Engineer: The target is a TerB family tellurite resistance protein from a Saprospiraceae bacterium.

Target sequence: MTQGFEALNDQEFGILKDAIAWITLIIANADGKIDERETEWAQKLTKIRSYNNPSFLNAFYEEVGKEFSDTLDGLMKNLPEDKNEATAMLSGKLEQVNAILPCLDNTVAYELYHSYKSFAKHVAKASGGFLGMMSISTEESLLMELPMIEPISIDEEE

Starting minibinder sequence: GREEWRRIRDQAEDVMLAFYEAVAKNPPGDEPDAARAYLRELLERLLARLGVPEAVAAQSRRVLEGFLAEMARNQ

This is the structural model for those sequences.
């Protein structure tokens, strides 16, 4: 099992990996259409993140990248056409993370939770133009906070 | 602390996404050593134009070096 995820079985780890695709689609679908730019951006971001993080997250994103395109394709085939149904389905899938993150070492869970949120933010920024000129819709702004996932906190000062 | 490093990594991701767009518009040639030198120079020109903090520039270079190391293994 990938470093930091030794407490999980393959199905639990698969859910944590698939969450990246679920985040991609819930943000991309927020305006009623999935934008090819947003999905291409997400693909590149999984690659960047295999070098841009602490070692256990780099390894995690390397594993995500192996299946990401296939996972997205499968999800898109089954995604409801209705925007609100699609959001509800993807939100329900993301809720599965809540049973799994607490099984990890708290530092690992904390870093992965915040990695999910920053990933959602970057997907939302894909239509916003070059370097930090953000154009994020109101719905994307709400969803990128990932309200369906319970926050993980850490106390470094004790 | 943790929040500061997360912010640095997020900004470096913005830089590297812009870098990939620049590469798509102006791809390197086929010779491996020249291609890697070109990509390093392209990133340096982008960093200079953007004026990002040194911590962000350093992190962006680390990401590029990871990518270049993968390219070398696949040659």
């Amino acid at each position: 099992m990938t470093q930091g995820f030794e407490a999980l079985n393959d199905q639990e780890f698969g859910i944590l990996k698939d969450a990246i695709a679920w985040i991609t689609l819930i943000i991309a679908n927020a305006d009623g259409k999935i934008d090819e730019r947003e999905t291409e951006w997400a693909q590149k971001l999984t690659k960047i993140r295999s070098y841009n993080n602490p070692s256990f997250l780099n390894a995690f994103y390397e594993e995500v990248g192996k299946e990401f395109s296939d996972t997205l394709d499968g999800l898109m085939k089954n995604l409801p056409e209705d925007k609100n149904e699609a959001t509800a389905m993807l939100s329900g899938k993301l809720e599965q993370v809540n049973a799994i993150l607490p099984c990890l070492d708290n530092t690992v869970a904390y870093e992965l939770y915040h990695s999910y949120k920053s990933f959602a933010k970057h997907v939302a920024k894909a239509s916003g133009g070059f370097l930090g000129m953000m154009s994020i819709s109101t719905e994307e702004s709400l969803l990128m906070e990932l309200p369906m996932i319970e926050p993980i906190s850490i106390d470094e000062e004790e | 602390g943790r929040e500061e490093w997360r912010r640095i990594r997020d900004q470096a991701e913005d830089v590297m996404l812009a870098f990939y767009e620049a590469v798509a518009k102006n791809p390197p040639g086929d010779e491996p050593d020249a291609a890697r030198a070109y990509l390093r120079e392209l990133l340096e020109r982008l960093l200079a134009r953007l004026g990002v903090p040194e911590a962000v520039a350093a992190q962006s270079r680390r990401v590029l070096e990871g990518f270049l190391a993968e390219m070398a293994r696949n040659q």

Analyst: All structures and binding outcomes here are computer predictions, not measurements.

Engineer: What does E13D, in the binder's first helix, do?

Analyst: Predicted binding is about unchanged, so the starting design remains the current lead. Like glutamate, the shorter aspartate forms a salt bridge with target R49, hydrogen bonds to target N52 and rests against target L45 and H122. It gives up only the packing against R49, which suggests that either acid can serve here.

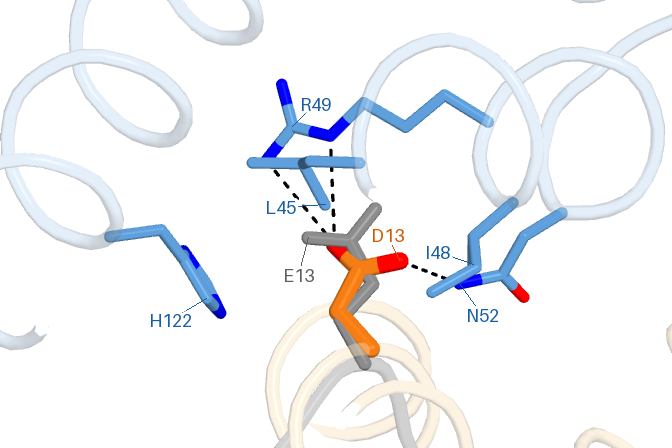
Binder edit E13D, with the old side chain in gray, the new one in orange, and target L45, I48, R49, N52 and H122 in blue. The close-ups each come from a single predicted structure, whose polar contacts are dashed; the text goes by what most predictions agree on, which may be fewer bonds.

Engineer: How about R49I, in the binder's second helix?

Analyst: That is expected to hurt. The binder's R49 has no stable contact with the target, yet with isoleucine the binder cannot be placed with confidence. No lost contact explains this. Trading a charged, helix-friendly residue for a branched hydrophobic one may unsettle the binder's own fold.

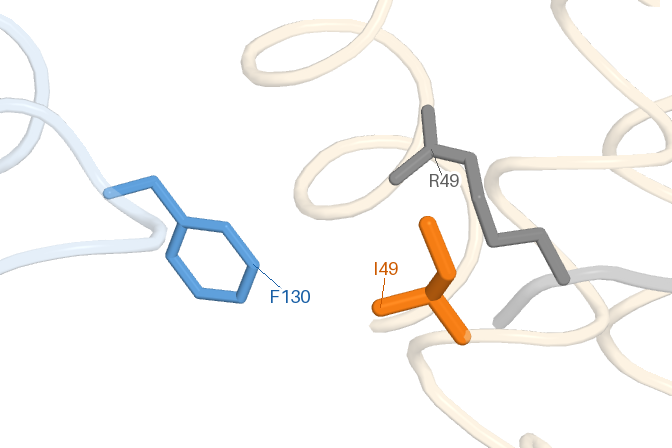
Binder edit R49I, shown with target F130.

Engineer: And E70I, in the third helix?

Analyst: It makes little predicted difference and is not kept. Binder E70 forms a salt bridge with target K47 and a hydrogen bond with target Y51, whereas isoleucine simply lies against Y51. Contacts also shift elsewhere: binder R9 loses its salt bridge to target E111 but gains a hydrogen bond to target N53, and binder Y20 meets target W41. The gains and losses may roughly cancel.

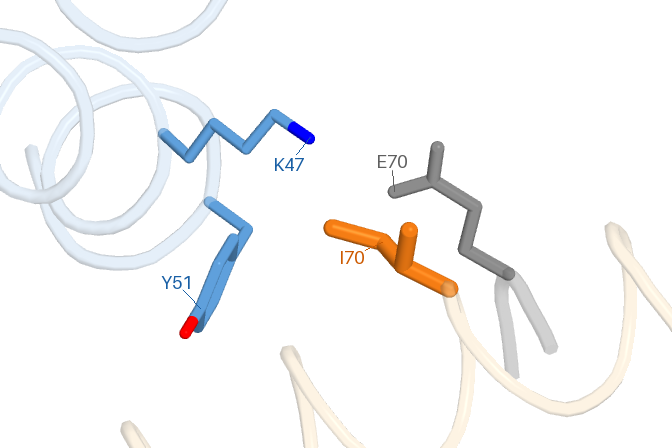
Binder edit E70I, shown with target K47 and Y51.

Engineer: What happens with F67I, in the same helix?

Analyst: A large predicted gain makes this candidate the current lead. Phenylalanine only grazes target Y51, while isoleucine sits against it. Binder V63 also gains contact with target I48, binder R9 reaches target P54, and binder E13 switches its hydrogen bond from target N52 to H122. The smaller side chain may let the helix settle more snugly on the target.

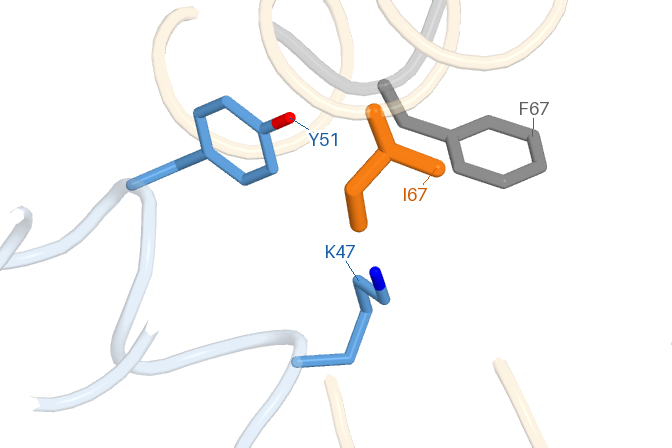
Binder edit F67I, with target K47 and Y51.

Engineer: With I67 in place, what does E21P do in the first helix?

Analyst: It is expected to hurt badly. Binder E21 forms a salt bridge with target R37, and proline makes no lasting contact in its place. Proline also lacks the backbone NH needed for helical hydrogen bonding, so it may distort the helix that carries much of the interface.

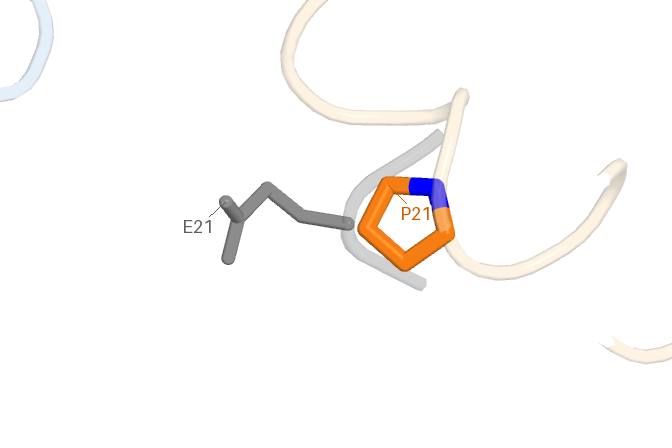
Binder edit E21P, with the old binder laid onto the new pose.

Engineer: What about R6V, near the start of that helix?

Analyst: The prediction is level, and the current lead stays. Binder R6 hydrogen bonds to target Y110 and lies along both Y110 and H114. Valine keeps none of this, so those contacts seem to add little overall.

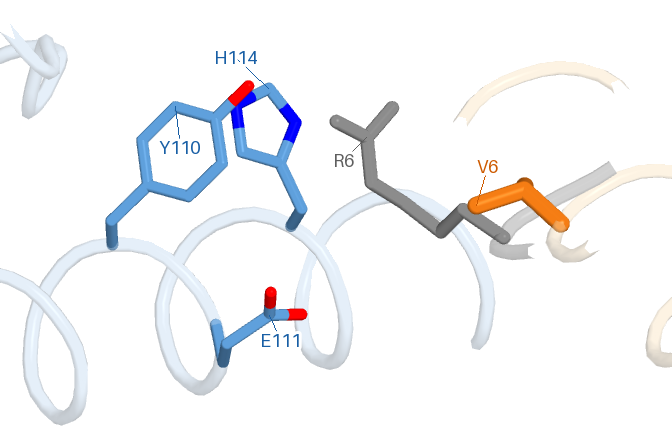
Binder edit R6V, with target Y110, E111 and H114.

Engineer: How does Q59H fare in the third helix?

Analyst: It brings a large predicted loss. Binder Q59 hydrogen bonds to both the backbone and the side chain of target N52, which histidine only brushes. Other contacts go too, including binder R9 with target P54 and the packing of binder E70 against target Y51. A rigid ring probably cannot reproduce the reach and bonding geometry of the flexible amide.

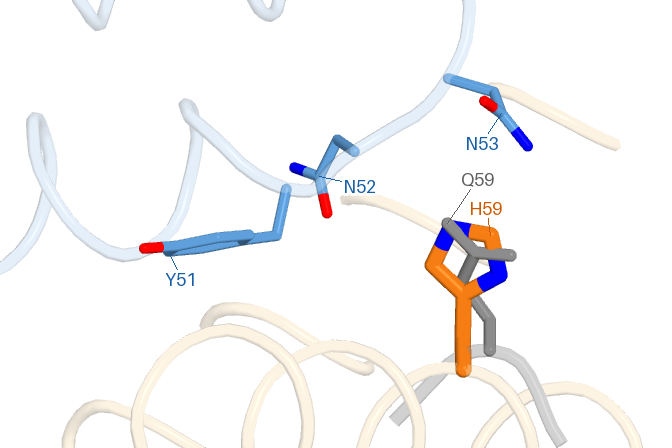
Binder edit Q59H, with target Y51, N52 and N53.

Engineer: And G66M, further along that helix?

Analyst: This is expected to hurt a great deal. The backbone of binder G66 hydrogen bonds to target Y51, and with methionine no reliable binding arrangement emerges. Having no side chain, glycine probably leaves room for the tyrosine to approach the helix.

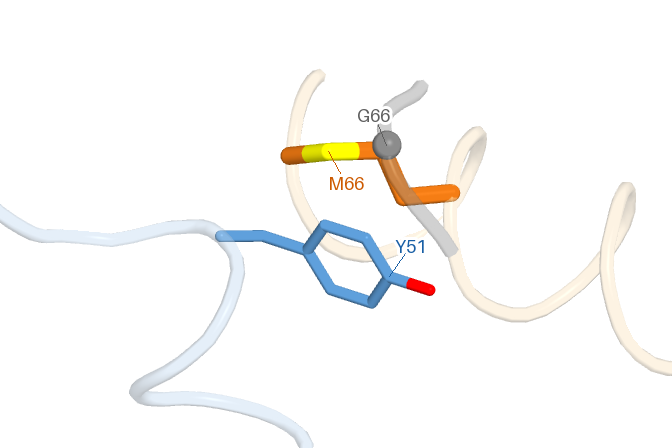
Binder edit G66M, shown with target Y51.

Engineer: What does G66I do at the same position?

Analyst: The predicted loss is again large. The complex becomes too uncertain to say what replaces the backbone bond to target Y51. A flexible side chain and a branched one both fare poorly, which fits a shortage of space, although smaller replacements are untested.

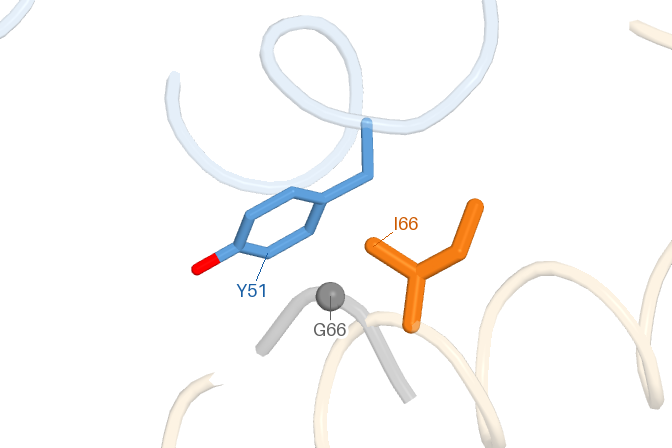
Binder edit G66I, shown with target Y51.

Engineer: What about V63A, one helical turn earlier?

Analyst: That is a predicted loss. Binder V63 nestles among target I48, Y51 and N52, while alanine only skims I48 and N52. Binder L17 also trades target I48 for K125 and A126, and binder R9 and Q59 each lose a hydrogen bond to target N52. Valine's bulk appears to help hold the surrounding interface in register.

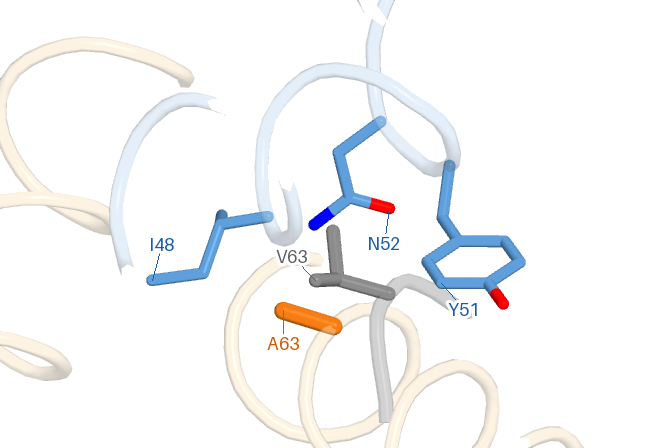
Binder edit V63A, with target I48, Y51 and N52.

Engineer: How does E70R come out?

Analyst: It is expected to hurt considerably. Arginine keeps the hydrogen bond and packing with target Y51, but forms its salt bridge with target E62 instead of K47. Binder V63 also loses contact with target I48. The new pairing seems a poor substitute, perhaps because it brings a positive charge near K47.

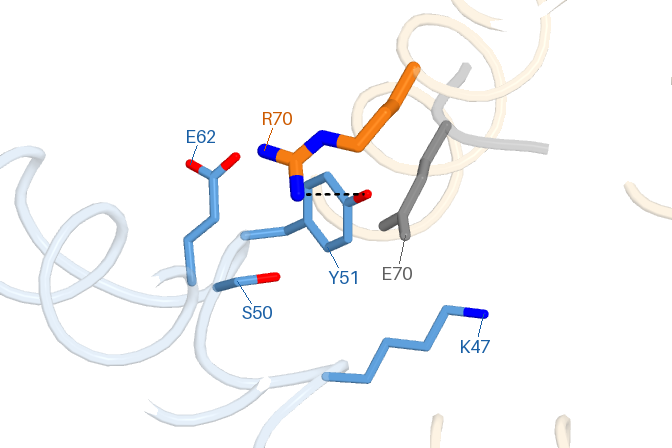
Binder edit E70R, with target K47, S50, Y51 and E62.

Engineer: And E70M?

Analyst: Predicted binding falls sharply. Methionine loses the salt bridge to target K47 and the hydrogen bond to target Y51, keeping only a glancing contact with that ring. Yet E70I gives up the same bonds harmlessly in the starting design. They may matter more once I67 is present, or isoleucine may compensate with better packing; these candidates cannot separate the two ideas.

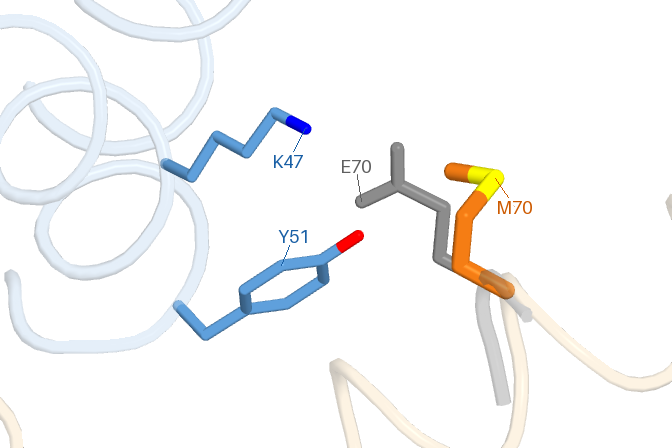
Binder edit E70M, with target K47 and Y51.

Engineer: What does E13D do now that the binder carries I67?

Analyst: Here it is expected to help, and the candidate becomes the current lead. Aspartate keeps the salt bridge to target R49 and the packing against target L45 and H122, but hydrogen bonds to target N52 in place of H122. Binder D10 also gains a hydrogen bond to target S118. The edit restores an N52 bond lost with F67I, which may be why it helps only in this setting.

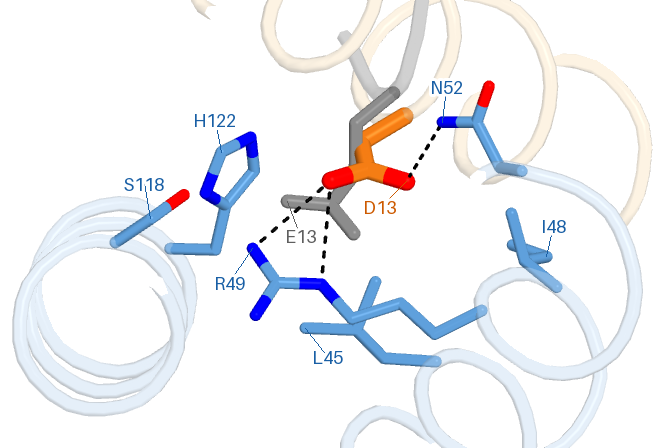
Binder edit E13D, with target L45, I48, R49, N52, S118 and H122.

Engineer: Building on D13 and I67, what about A34E in the second helix?

Analyst: Expected binding hardly moves, so the edit is not carried forward. Neither alanine nor glutamate has a persistent target contact, and the added charge presumably has nothing on the target to pair with.

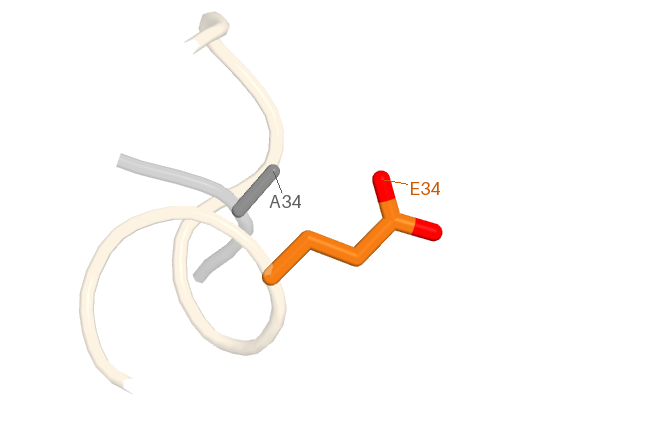
Binder edit A34E, with no target residue close enough to draw.

Engineer: And L39A, also in the second helix?

Analyst: That gives a large predicted loss. Binder L39 has no stable contact with the target, but alanine leaves the binder's placement uncertain. The interface offers no explanation. Leucine may support the binder's hydrophobic core, where alanine would leave a cavity.

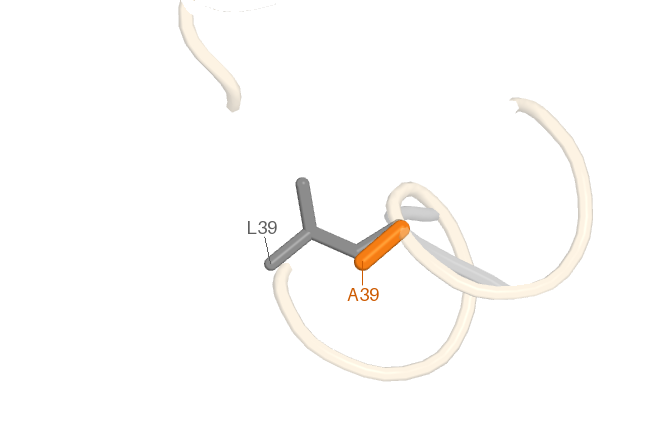
Binder edit L39A, with the variant laid onto the earlier design's pose.

Engineer: What does R9I do in the first helix?

Analyst: It is expected to hurt. Isoleucine preserves the backbone hydrogen bond and packing with target N52, but loses arginine's contact with target P54. A short, branched side chain probably cannot stretch as far along this target loop.

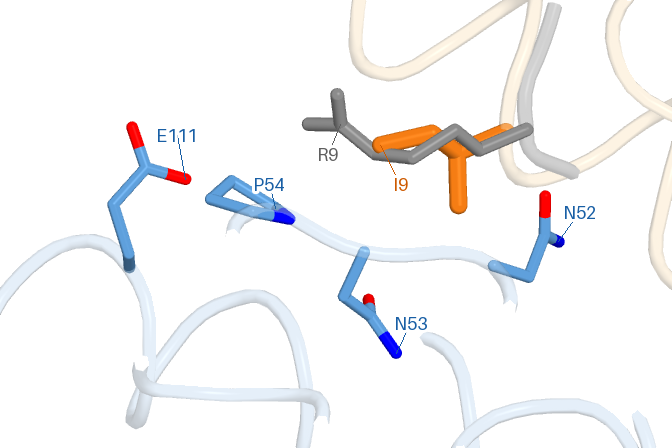
Binder edit R9I, with target N52, N53, P54 and E111.

Engineer: How about F19V, in the same helix?

Analyst: This is a predicted gain, and the candidate takes over as the current lead. Neither phenylalanine nor valine engages the target consistently, so direct contacts do not account for it. The smaller hydrophobic residue might change how the binder's helices fit together.

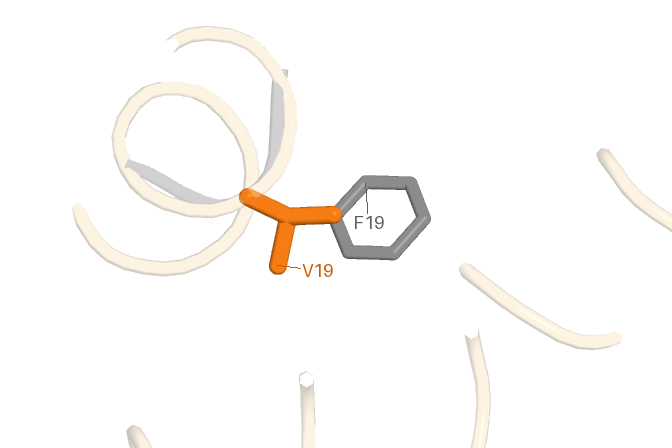
Binder edit F19V, with no target residue close enough to draw.

Engineer: With V19 added, what does R9Q do?

Analyst: The result is a predicted loss. Binder R9 lies along target N52, N53 and P54. Glutamine keeps the N52 contacts and adds a hydrogen bond to its backbone, but lets go of N53 and P54. Together with R9I, this suggests that arginine's reach, and possibly its charge, is worth more than an extra hydrogen bond.

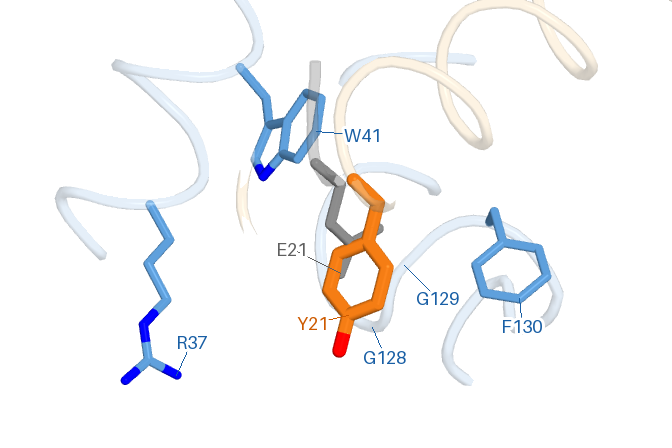
Binder edit E21Y, with target R37, W41, G128, G129 and F130.

Engineer: And E21Y, also in the first helix?

Analyst: It is expected to hurt severely. In the current lead, binder E21 makes only faint contact with target R37 and W41, and with tyrosine there is no dependable model of the complex. Such light contacts hardly explain the loss, though the bulky ring may crowd this edge of the site.

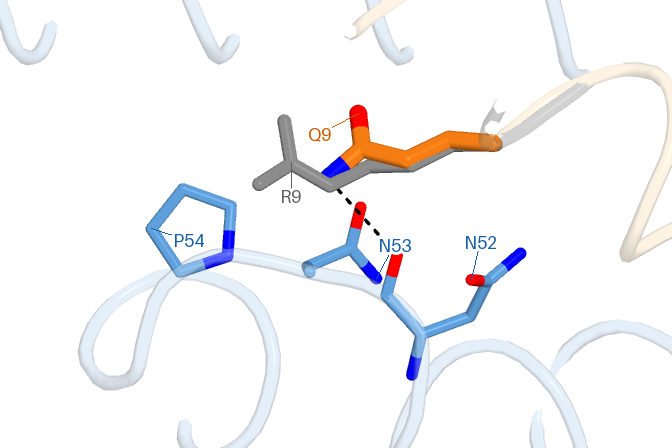
Binder edit R9Q, with target N52, N53 and P54.

Engineer: Which design is best overall?

Analyst: The one carrying E13D, F19V and F67I, a large predicted gain over the start.

Final sequence: GREEWRRIRDQADDVMLAVYEAVAKNPPGDEPDAARAYLRELLERLLARLGVPEAVAAQSRRVLEGILAEMARNQ

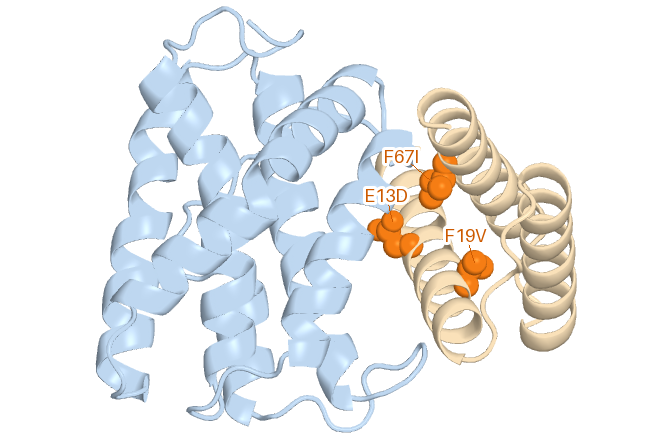
The final complex, with the target in pale blue, the binder in pale orange and the side chains that differ from the start as orange spheres.

Engineer: What does this target want from a binder?

Analyst: The predictions favor a close fit around target I48, Y51 and N52. On the binder's third helix, that means an amide at 59 for target N52, valine's bulk at 63, glycine at 66 and a compact hydrophobic residue at 67 against target Y51. Alongside I67, glutamate is favored at 70, where it links target K47 and Y51.

On the first helix, they favor a long arginine at 9 along the target loop from N52 to P54, and an acid at 13 for target R49, preferably aspartate once I67 is present. Binder D10 and D14 bond to target H122, with D14 also pairing with target K125, while binder M16, L17 and Y20 cover target I48. No edit tests those positions.

The predictions argue against bulk at binder position 66, histidine at 59, alanine at 63, arginine or methionine at 70, shorter side chains at 9, and proline or tyrosine at 21. Away from the interface, they favor valine at 19 and keeping the binder's L39 and R49, possibly because these shape the fold that presents the binding helices.